Student: The target is a tyrosine-protein phosphatase from Paracoccaceae: MRKFRDMISHRADTPRARLASVLYTELVDHGLLRHLWTNEKEIDNGVIRSNHPTRRRLEKFKKSGGAAVLSLRGAMQMAQNVLEIETCEKLGLEVISFPMASSALPSKKIVLDLVEVLERAPRPLMIHCKSGADRTGFVAGIYLMHFKGTSPKDAARQLTWRHAHNKFSKKAVLSEFFALYQPAHEAGIGFLDWVRDSYDPGADAR

The starting binder is a nanobody: QVQLQESGGGLVQAGGSLRLSCAASGSTARIQAGGWYRQAPGKQREFVAISTDEGLFYAGSVKGRFTISRDNAKNTVYLQMNSLEPEDTAVYYCNVQIRYINYWGQGTQVTVSA

The predicted pose of the binder on its target:
Amino acid sequence: MRKFRDMISHRADTPRARLASVLYTELVDHGLLRHLWTNEKEIDNGVIRSNHPTRRRLEKFKKSGGAAVLSLRGAMQMAQNVLEIETCEKLGLEVISFPMASSALPSKKIVLDLVEVLERAPRPLMIHCKSGADRTGFVAGIYLMHFKGTSPKDAARQLTWRHAHNKFSKKAVLSEFFALYQPAHEAGIGFLDWVRDSYDPGADAR
Amino acid sequence: QVQLQESGGGLVQAGGSLRLSCAASGSTARIQAGGWYRQAPGKQREFVAISTDEGLFYAGSVKGRFTISRDNAKNTVYLQMNSLEPEDTAVYYCNVQIRYINYWGQGTQVTVSA
């Protein structure tokens, strides 16, 4: 563990890379299994994406300076969600619960609320769903478009290749969101302006 | 910041009723979801009931006996507990979501004697 920590700390080239290096070092610093940090990916300064974290990963996240967890998982009555919220309470991590469907385009209201949540969430922030792929990748894409000005085409790359390797992935619904914004982005229209003024997902939106 | 005050716990005989209240202060925003969880000694905290904008949900063990409700004007969540059984004995914790952030109460003891 110590040798790996020393190697990681030497590679920081930018503020983002330095923060990510520090976060990964802190997550494994106390002899946790290396598997915990290999499931995490930095998307911006102090913002990481993950699958559903174990108790140990939450403990490591807090010890490394983590402030908040954004859970995209469903119902609060599920035992695994209750356990996460209890663990975060004991650790002093703020838990933000923003359940999202992966089978339909989000409503305008859901997108606007999500952006507000992302603006207000304390950093360092961990964003997760069940697998860490569909919903987490979708939210990461929205994050990049709003905060970093990333094109919808590039932001859609956050919907990972793992779902593409599943041959007939169901992620196409969420990918449609990015394609809908592409023409407006090329015309110089900002993401939030497009959501407010033009985005209309229809009656099946969730 | 946001603070929760729980009340209404106590000692009751089997078959009796209690009404728990959880009042949120320190924010002008409404409660988006409010629920109750319970923890018996030596056990994990378990879900009891929750009121959300999507509906009301209950654990199977309390369905038909407990009723959850919200009063948005008072920023308060209620749990009406009827037909109480000794197995309902636990510390009951409220959890509320305000602007998507989860807040926990301190817990209130409910004891049901045989």
């Amino acid at each position: 563990m110590r040798k790996f920590r020393d190697m990681i700390s030497h590679r920081a080239d930018t503020p983002r890379a330095r923060l990510a290096s520090v976060l990964y070092t802190e997550l494994v610093d106390h002899g946790l299994l290396r598997h915990l940090w290999t499931n995490e990916k930095e998307i911006d300064n102090g913002v990481i994406r993950s699958n559903h974290p174990t108790r140990r990963r939450l403990e490591k996240f807090k010890k490394s300076g983590g402030a908040a967890v954004l859970s995209l998982r469903g119902a609060m009555q599920m035992a695994q969600n209750v356990l996460e919220i209890e663990t975060c309470e004991k650790l002093g991590l703020e838990v933000i619960s923003f359940p999202m469907a992966s089978s339909a385009l989000p409503s305008k209201k859901i997108v606007l609320d999500l952006v507000e949540v992302l603006e207000r969430a304390p950093r360092p922030l961990m964003i997760h769903c069940k697998s860490g792929a569909d919903r987490t990748g979708f939210v990461a894409g929205i994050y990049l478009m709003h905060f970093k000005g990333t094109s919808p085409k590039d932001a859609a790359r956050q919907l990972t290749w793992r779902h593409a390797h599943n041959k007939f992935s169901k992620k196409a619904v969420l990918s449609e969101f990015f394609a809908l914004y592409q023409p407006a982005h090329e015309a110089g229209i900002g993401f939030l302006d497009w959501v407010r003024d033009s985005y209309d997902p229809g009656a099946d939106a969730r | 910041q946001v603070q929760l005050q729980e009340s209404g716990g106590g000692l009751v005989q089997a078959g009796g009723s209690l009404r728990l209240s959880c009042a949120a202060s320190g924010s002008t925003a409404r409660i988006q979801a409010g629920g109750w969880y319970r923890q018996a000694p030596g056990k994990q905290r378990e879900f009891v009931a929750i009121s959300t904008d999507e509906g009301l949900f209950y654990a199977g063990s309390v369905k038909g006996r407990f009723t959850i409700s919200r009063d948005n004007a008072k920023n308060t969540v209620y749990l009406q507990m009827n037909s109480l059984e000794p197995e309902d004995t636990a510390v009951y914790y409220c959890n509320v979501q305000i602007r998507y952030i989860n807040y926990w109460g301190q817990g209130t003891q409910v004891t049901v004697s045989a």

How does it sit on the target?

Tutor: Every structure and outcome here is a prediction, with no measured affinity behind it. Numbering runs sequentially along each chain, without an antibody scheme.

The binder's CDR3 lies along a target strand, with Y100 and N102 forming backbone hydrogen bonds to target S97 and V95. Binder Y100 also rests against target F98, D113 and V117, while binder R99 lies near target R120. In the framework, R45 forms salt bridges with target E86 and E89, and Y37 and W104 cover nearby helical residues. Binder I50 touches target M76, and binder F47 and F57 touch target Q77.

Student: What is the expected outcome of F57D with N102M?

Tutor: Binding likely improves, making this mutant the incumbent, the best design so far. In CDR2, D57 hydrogen-bonds to target Q77, where phenylalanine only packed. M102 keeps the backbone pairing but trades asparagine's other contacts for packing against target M76, V95 and S97. Neither replacement can be credited alone.

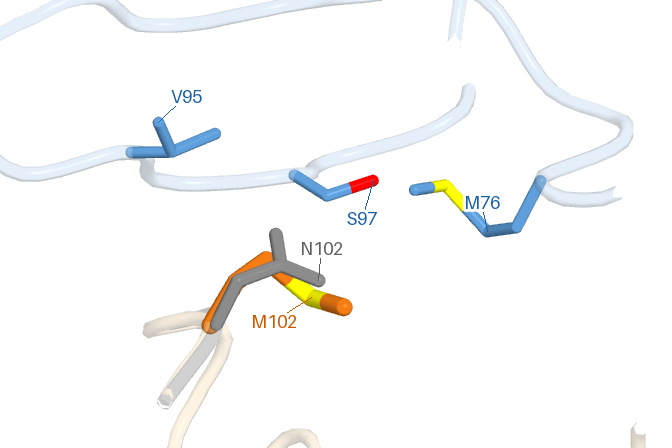
N102M near target M76, V95 and S97, with the old binder laid onto the new pose, the old side chain gray, the new one orange and target residues blue. In every panel, a dashed line is a polar contact in that particular model; only those that persist from model to model count as bonds in the text.

Student: Does M102D outperform the incumbent?

Tutor: No, it is predicted to fall far short. Aspartate keeps the backbone bond and hydrogen-bonds to target S97, but loses target M76. The binder shifts and releases target Q77. This partly nonpolar site probably accommodates a charge poorly.

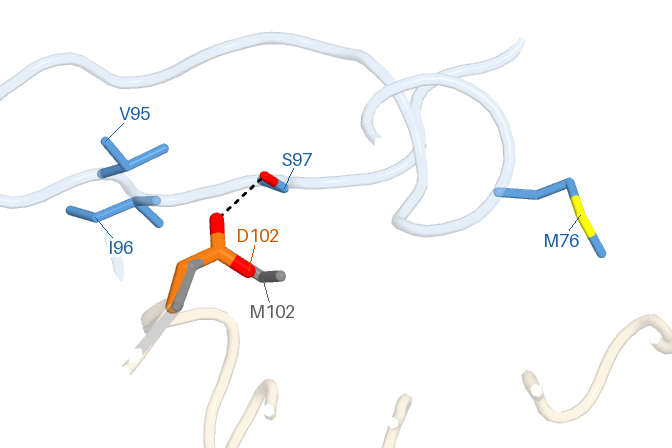
M102D beside target M76, V95, I96 and S97.

Student: Is complex formation favoured or disfavoured by A29S?

Tutor: Neither, by the prediction, so A29 stays. This CDR1 position has no lasting contact with the target as either alanine or serine.

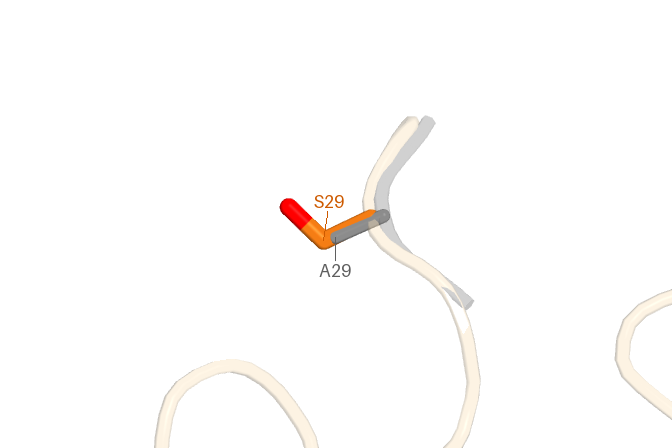
A29S, with no target residue near enough to draw.

Student: Would A59I count as affinity-maturing?

Tutor: No, predicted affinity stays about flat, and A59 remains. Neither side chain at this CDR2 position steadily engages the target, so the extra hydrophobic bulk seems to go unused.

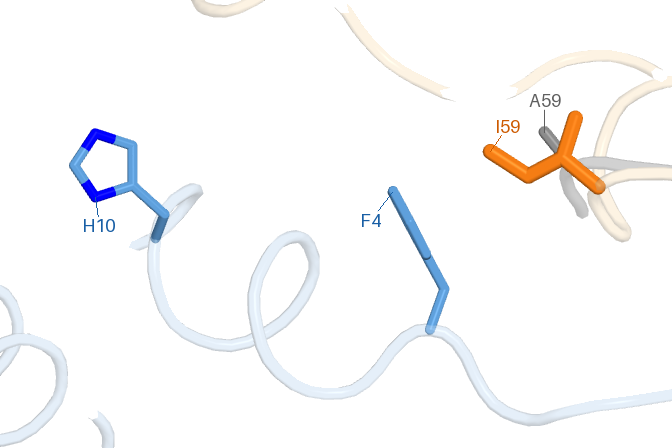
A59I with target F4 and H10.

Student: What would you anticipate from I50R with D57N?

Tutor: Essentially no change in predicted binding, so neither is kept. In CDR2, arginine lies against target M76 as isoleucine did, perhaps using its aliphatic stem. N57 loses the hydrogen bond to target Q77, but the pose shifts and binder W104 gains one to the backbone of target I85.

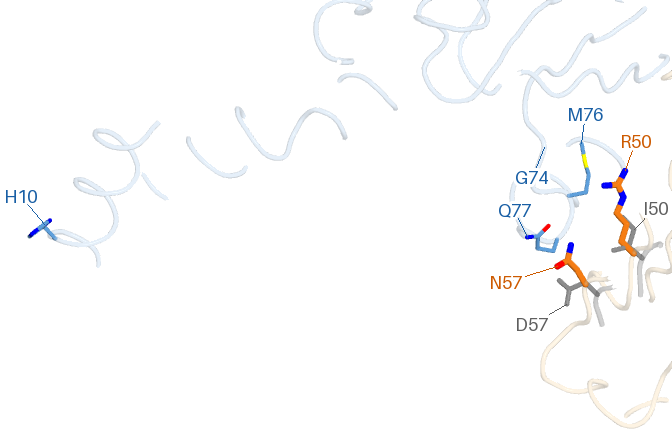
I50R and D57N with target H10, G74, M76 and Q77.

Student: How should Y100I with M102W compare with the incumbent?

Tutor: Binding is predicted to be severely impaired. The mutant cannot be placed reliably, leaving no new contacts to interpret. Removing the ring from target F98 and V117 could be responsible, as could crowding the strand with tryptophan.

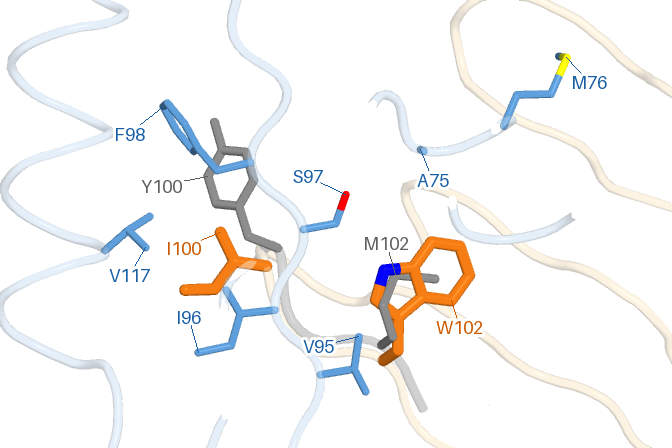
Y100I and M102W with target M76, V95, S97, F98 and V117.

Student: Does D57N with R99L beat the incumbent?

Tutor: No, it underperforms in the predictions. The binder moves, N57 gives up the hydrogen bond to target Q77, and L99 only grazes target R120, like the incumbent's arginine. D57N was tolerated alongside I50R, which casts suspicion on R99L without isolating it.

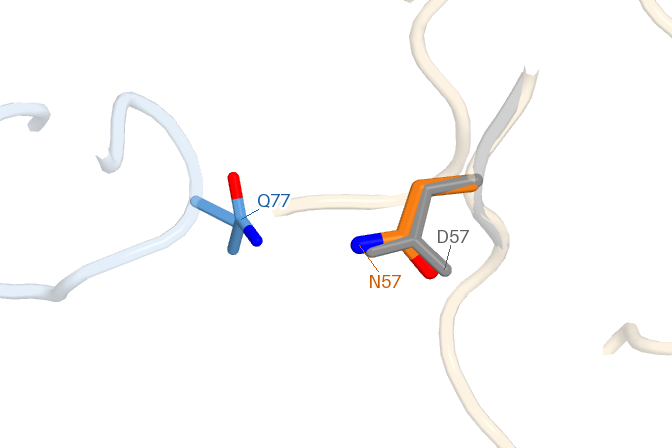
D57N near target Q77, with the old binder laid onto the new pose.

Student: Does M102L favour or disfavour the complex?

Tutor: It favours the modelled complex and joins the incumbent. Leucine preserves the backbone bond and the packing against target M76, V95 and S97, while also reaching target I85. Its branched, less flexible side chain may fit better between strand and helix.

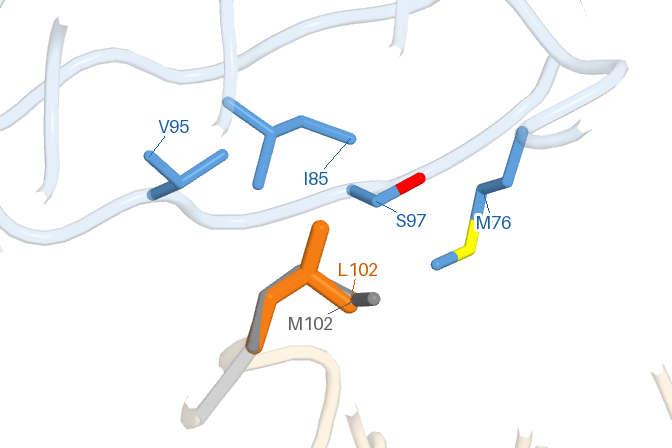
M102L among target M76, I85, V95 and S97.

Student: Would I50L with Y100L mature affinity?

Tutor: No, predicted affinity erodes sharply, and no dependable binding arrangement emerges. Binder I50 had been touching target M76, and Y100 the patch around target F98. As with Y100I, losing the aromatic ring is a plausible cause, but a second replacement again clouds the comparison.

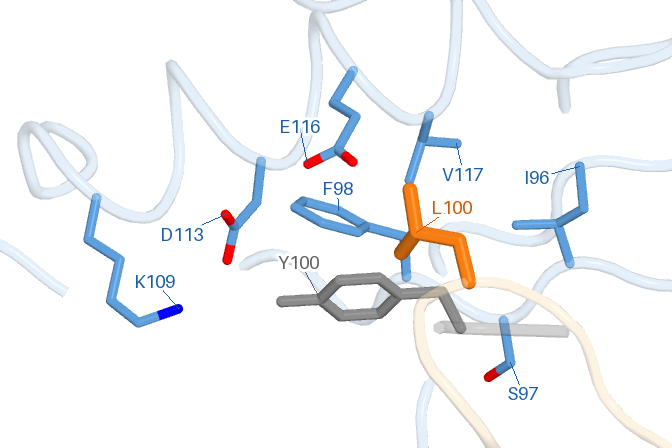
Y100L laid onto the earlier design's pose, near target S97, F98, D113 and V117.

Student: What do you anticipate for D57Q with L102F?

Tutor: A decline in computed binding. F102 keeps its hold on the strand but exchanges target M76 and I85 for A75 and M78. Q57 leaves target Q77 for M76 and Q80. The shifted binder gains contact with target A79, while its W104 loses a hydrogen bond to target E89. The ring may be too bulky here, though either replacement could be responsible.

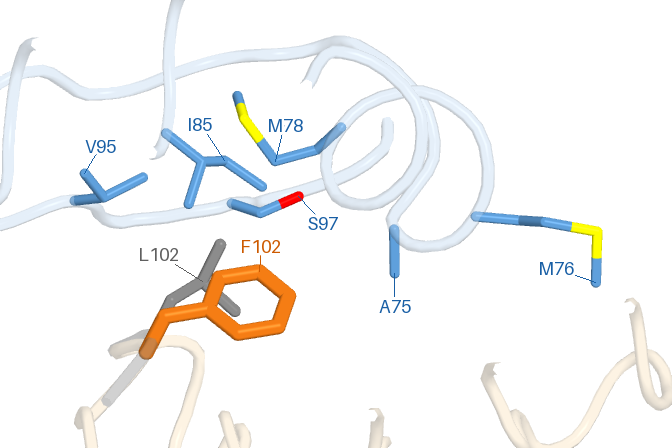
L102F among target A75, M76, M78, I85, V95 and S97.

Student: What is the expected outcome of Y100F?

Tutor: Binding likely improves, and this mutant becomes the incumbent. Phenylalanine retains the backbone bond to target S97 and the packing against target F98, D113 and V117. The hydrogen bond to D113 goes, suggesting that it did not repay the cost of taking tyrosine's hydroxyl out of water.

Elsewhere, binder I50 gains target A79 and binder T52 gains target M76. Binder L102 loses M76, and binder F47 and D57 let go of target Q77.

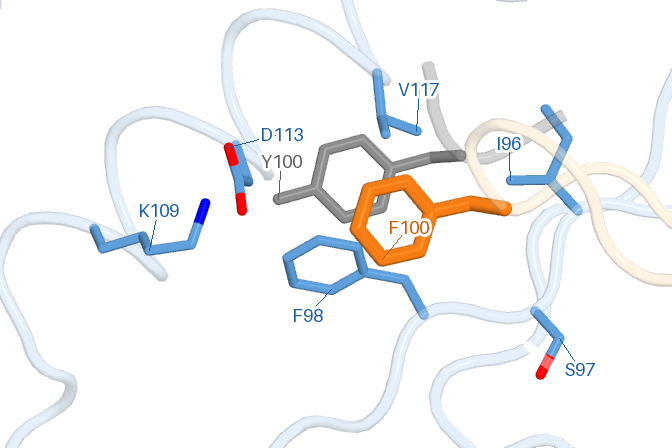
Y100F beside target S97, F98, D113 and V117.

Student: Does R99W outperform this incumbent?

Tutor: No, it is expected to bind less well. Tryptophan removes a positive charge near target R120 and lies against target E116, V117 and R120, which looks attractive locally. However, the new contacts of binder I50 and T52 vanish as those to target Q77 return. The contacts do not clearly explain the decline.

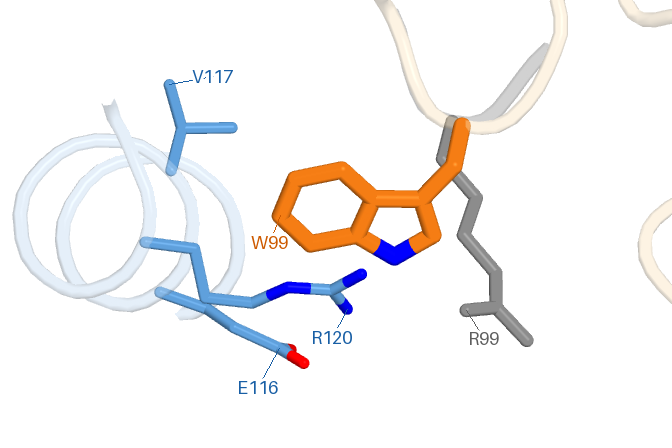
R99W beside target E116, V117 and R120.

Student: Is complex formation favoured or disfavoured by L56F with Q97R?

Tutor: Disfavoured, according to the prediction. In CDR2, L56 only brushes target M76, and phenylalanine finds no steady partner. In CDR3, binder Q97 hydrogen-bonds to the backbone of target S97. Arginine still bonds to that serine and reaches target P99, but the pose moves and binder I50 and T52 lose target A79 and M76. The two effects cannot be separated.

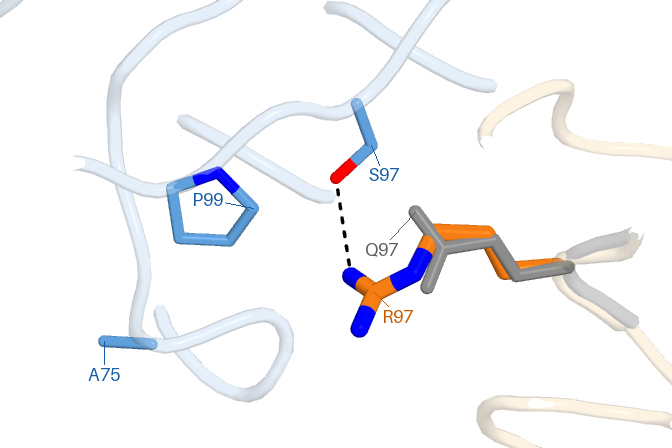
Binder Q97R with target A75, S97 and P99.

Student: Would F100E be affinity-maturing?

Tutor: No, expected affinity drops steeply, and the binder's placement becomes uncertain. This replacement isolates position 100. Glutamate removes the ring from target F98 and V117 and would bring a negative charge near target D113, so lost packing and repulsion may both contribute.

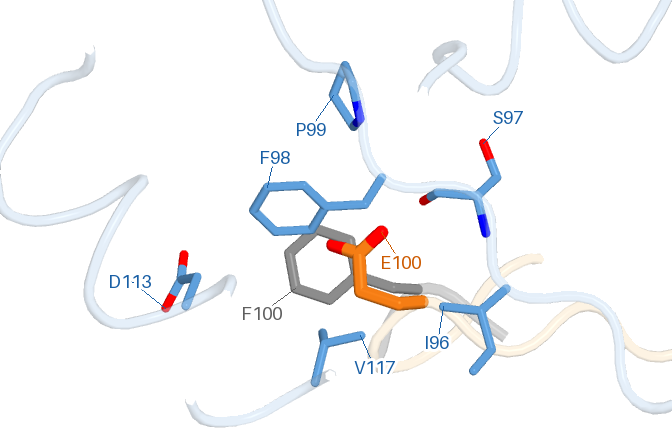
F100E laid onto the earlier design's pose, near target S97, F98, D113 and V117.

Student: What would you anticipate from R99Y?

Tutor: A large decline in predicted binding. Tyrosine removes the like-charge pairing with target R120, rests against it and hydrogen-bonds to target E116. These apparently helpful contacts leave the result unexplained.

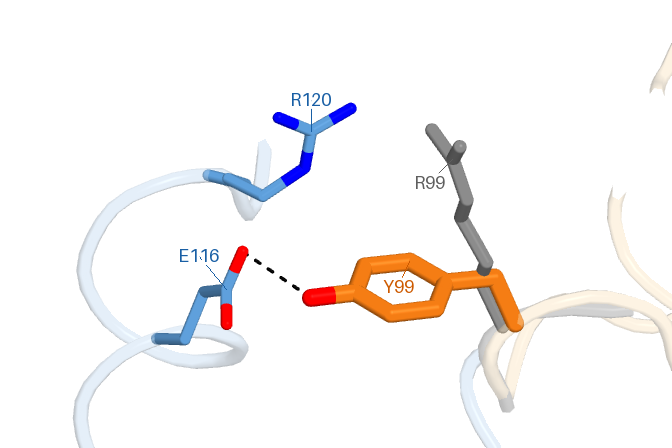
R99Y beside target E116 and R120.

Student: Which design is best overall?

Tutor: The one carrying F57D, Y100F and N102L, which is predicted to bind far better than the start, with a confidently modelled interface: QVQLQESGGGLVQAGGSLRLSCAASGSTARIQAGGWYRQAPGKQREFVAISTDEGLDYAGSVKGRFTISRDNAKNTVYLQMNSLEPEDTAVYYCNVQIRFILYWGQGTQVTVSA

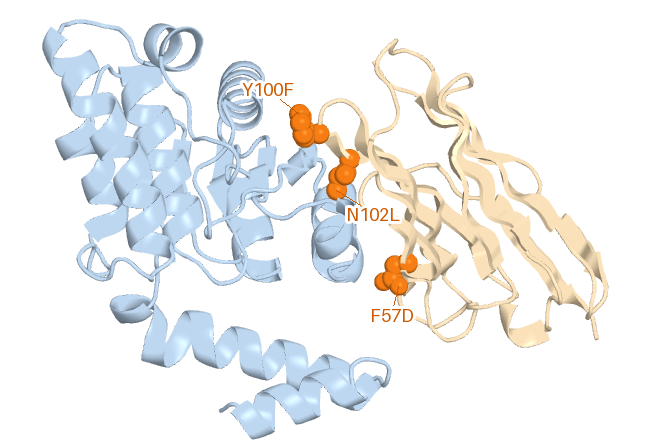
The whole final complex, with the target pale blue, the binder pale orange and side chains that differ from the start as orange spheres.

Student: So what does this target want from a binder?

Tutor: The predictions favour a CDR3 that pairs its backbone with target V95 and S97 and presents nonpolar side chains at binder positions 100 and 102. At 100, they favour an aromatic ring against target F98 and V117, with phenylalanine ahead of tyrosine. At 102, they favour a medium-sized hydrophobic residue, with leucine ahead of methionine.

Around that core, binder R45 pairs with target E86 and E89, while binder Y37, F47, I50, T52 and W104 cover the helical surface. Binder Q97 and I101 add strand contacts. None of these is varied alone, so their preferences remain open. Binder D57 has no steady contact in the final complex, and its own contribution is uncertain.

The predictions argue against acidic residues at binder 100 or 102, and against aromatic replacements for binder R99, despite the positive charge nearby. Aliphatic residues at 100 and large rings at 102 also look unpromising, though that evidence comes only from double mutants.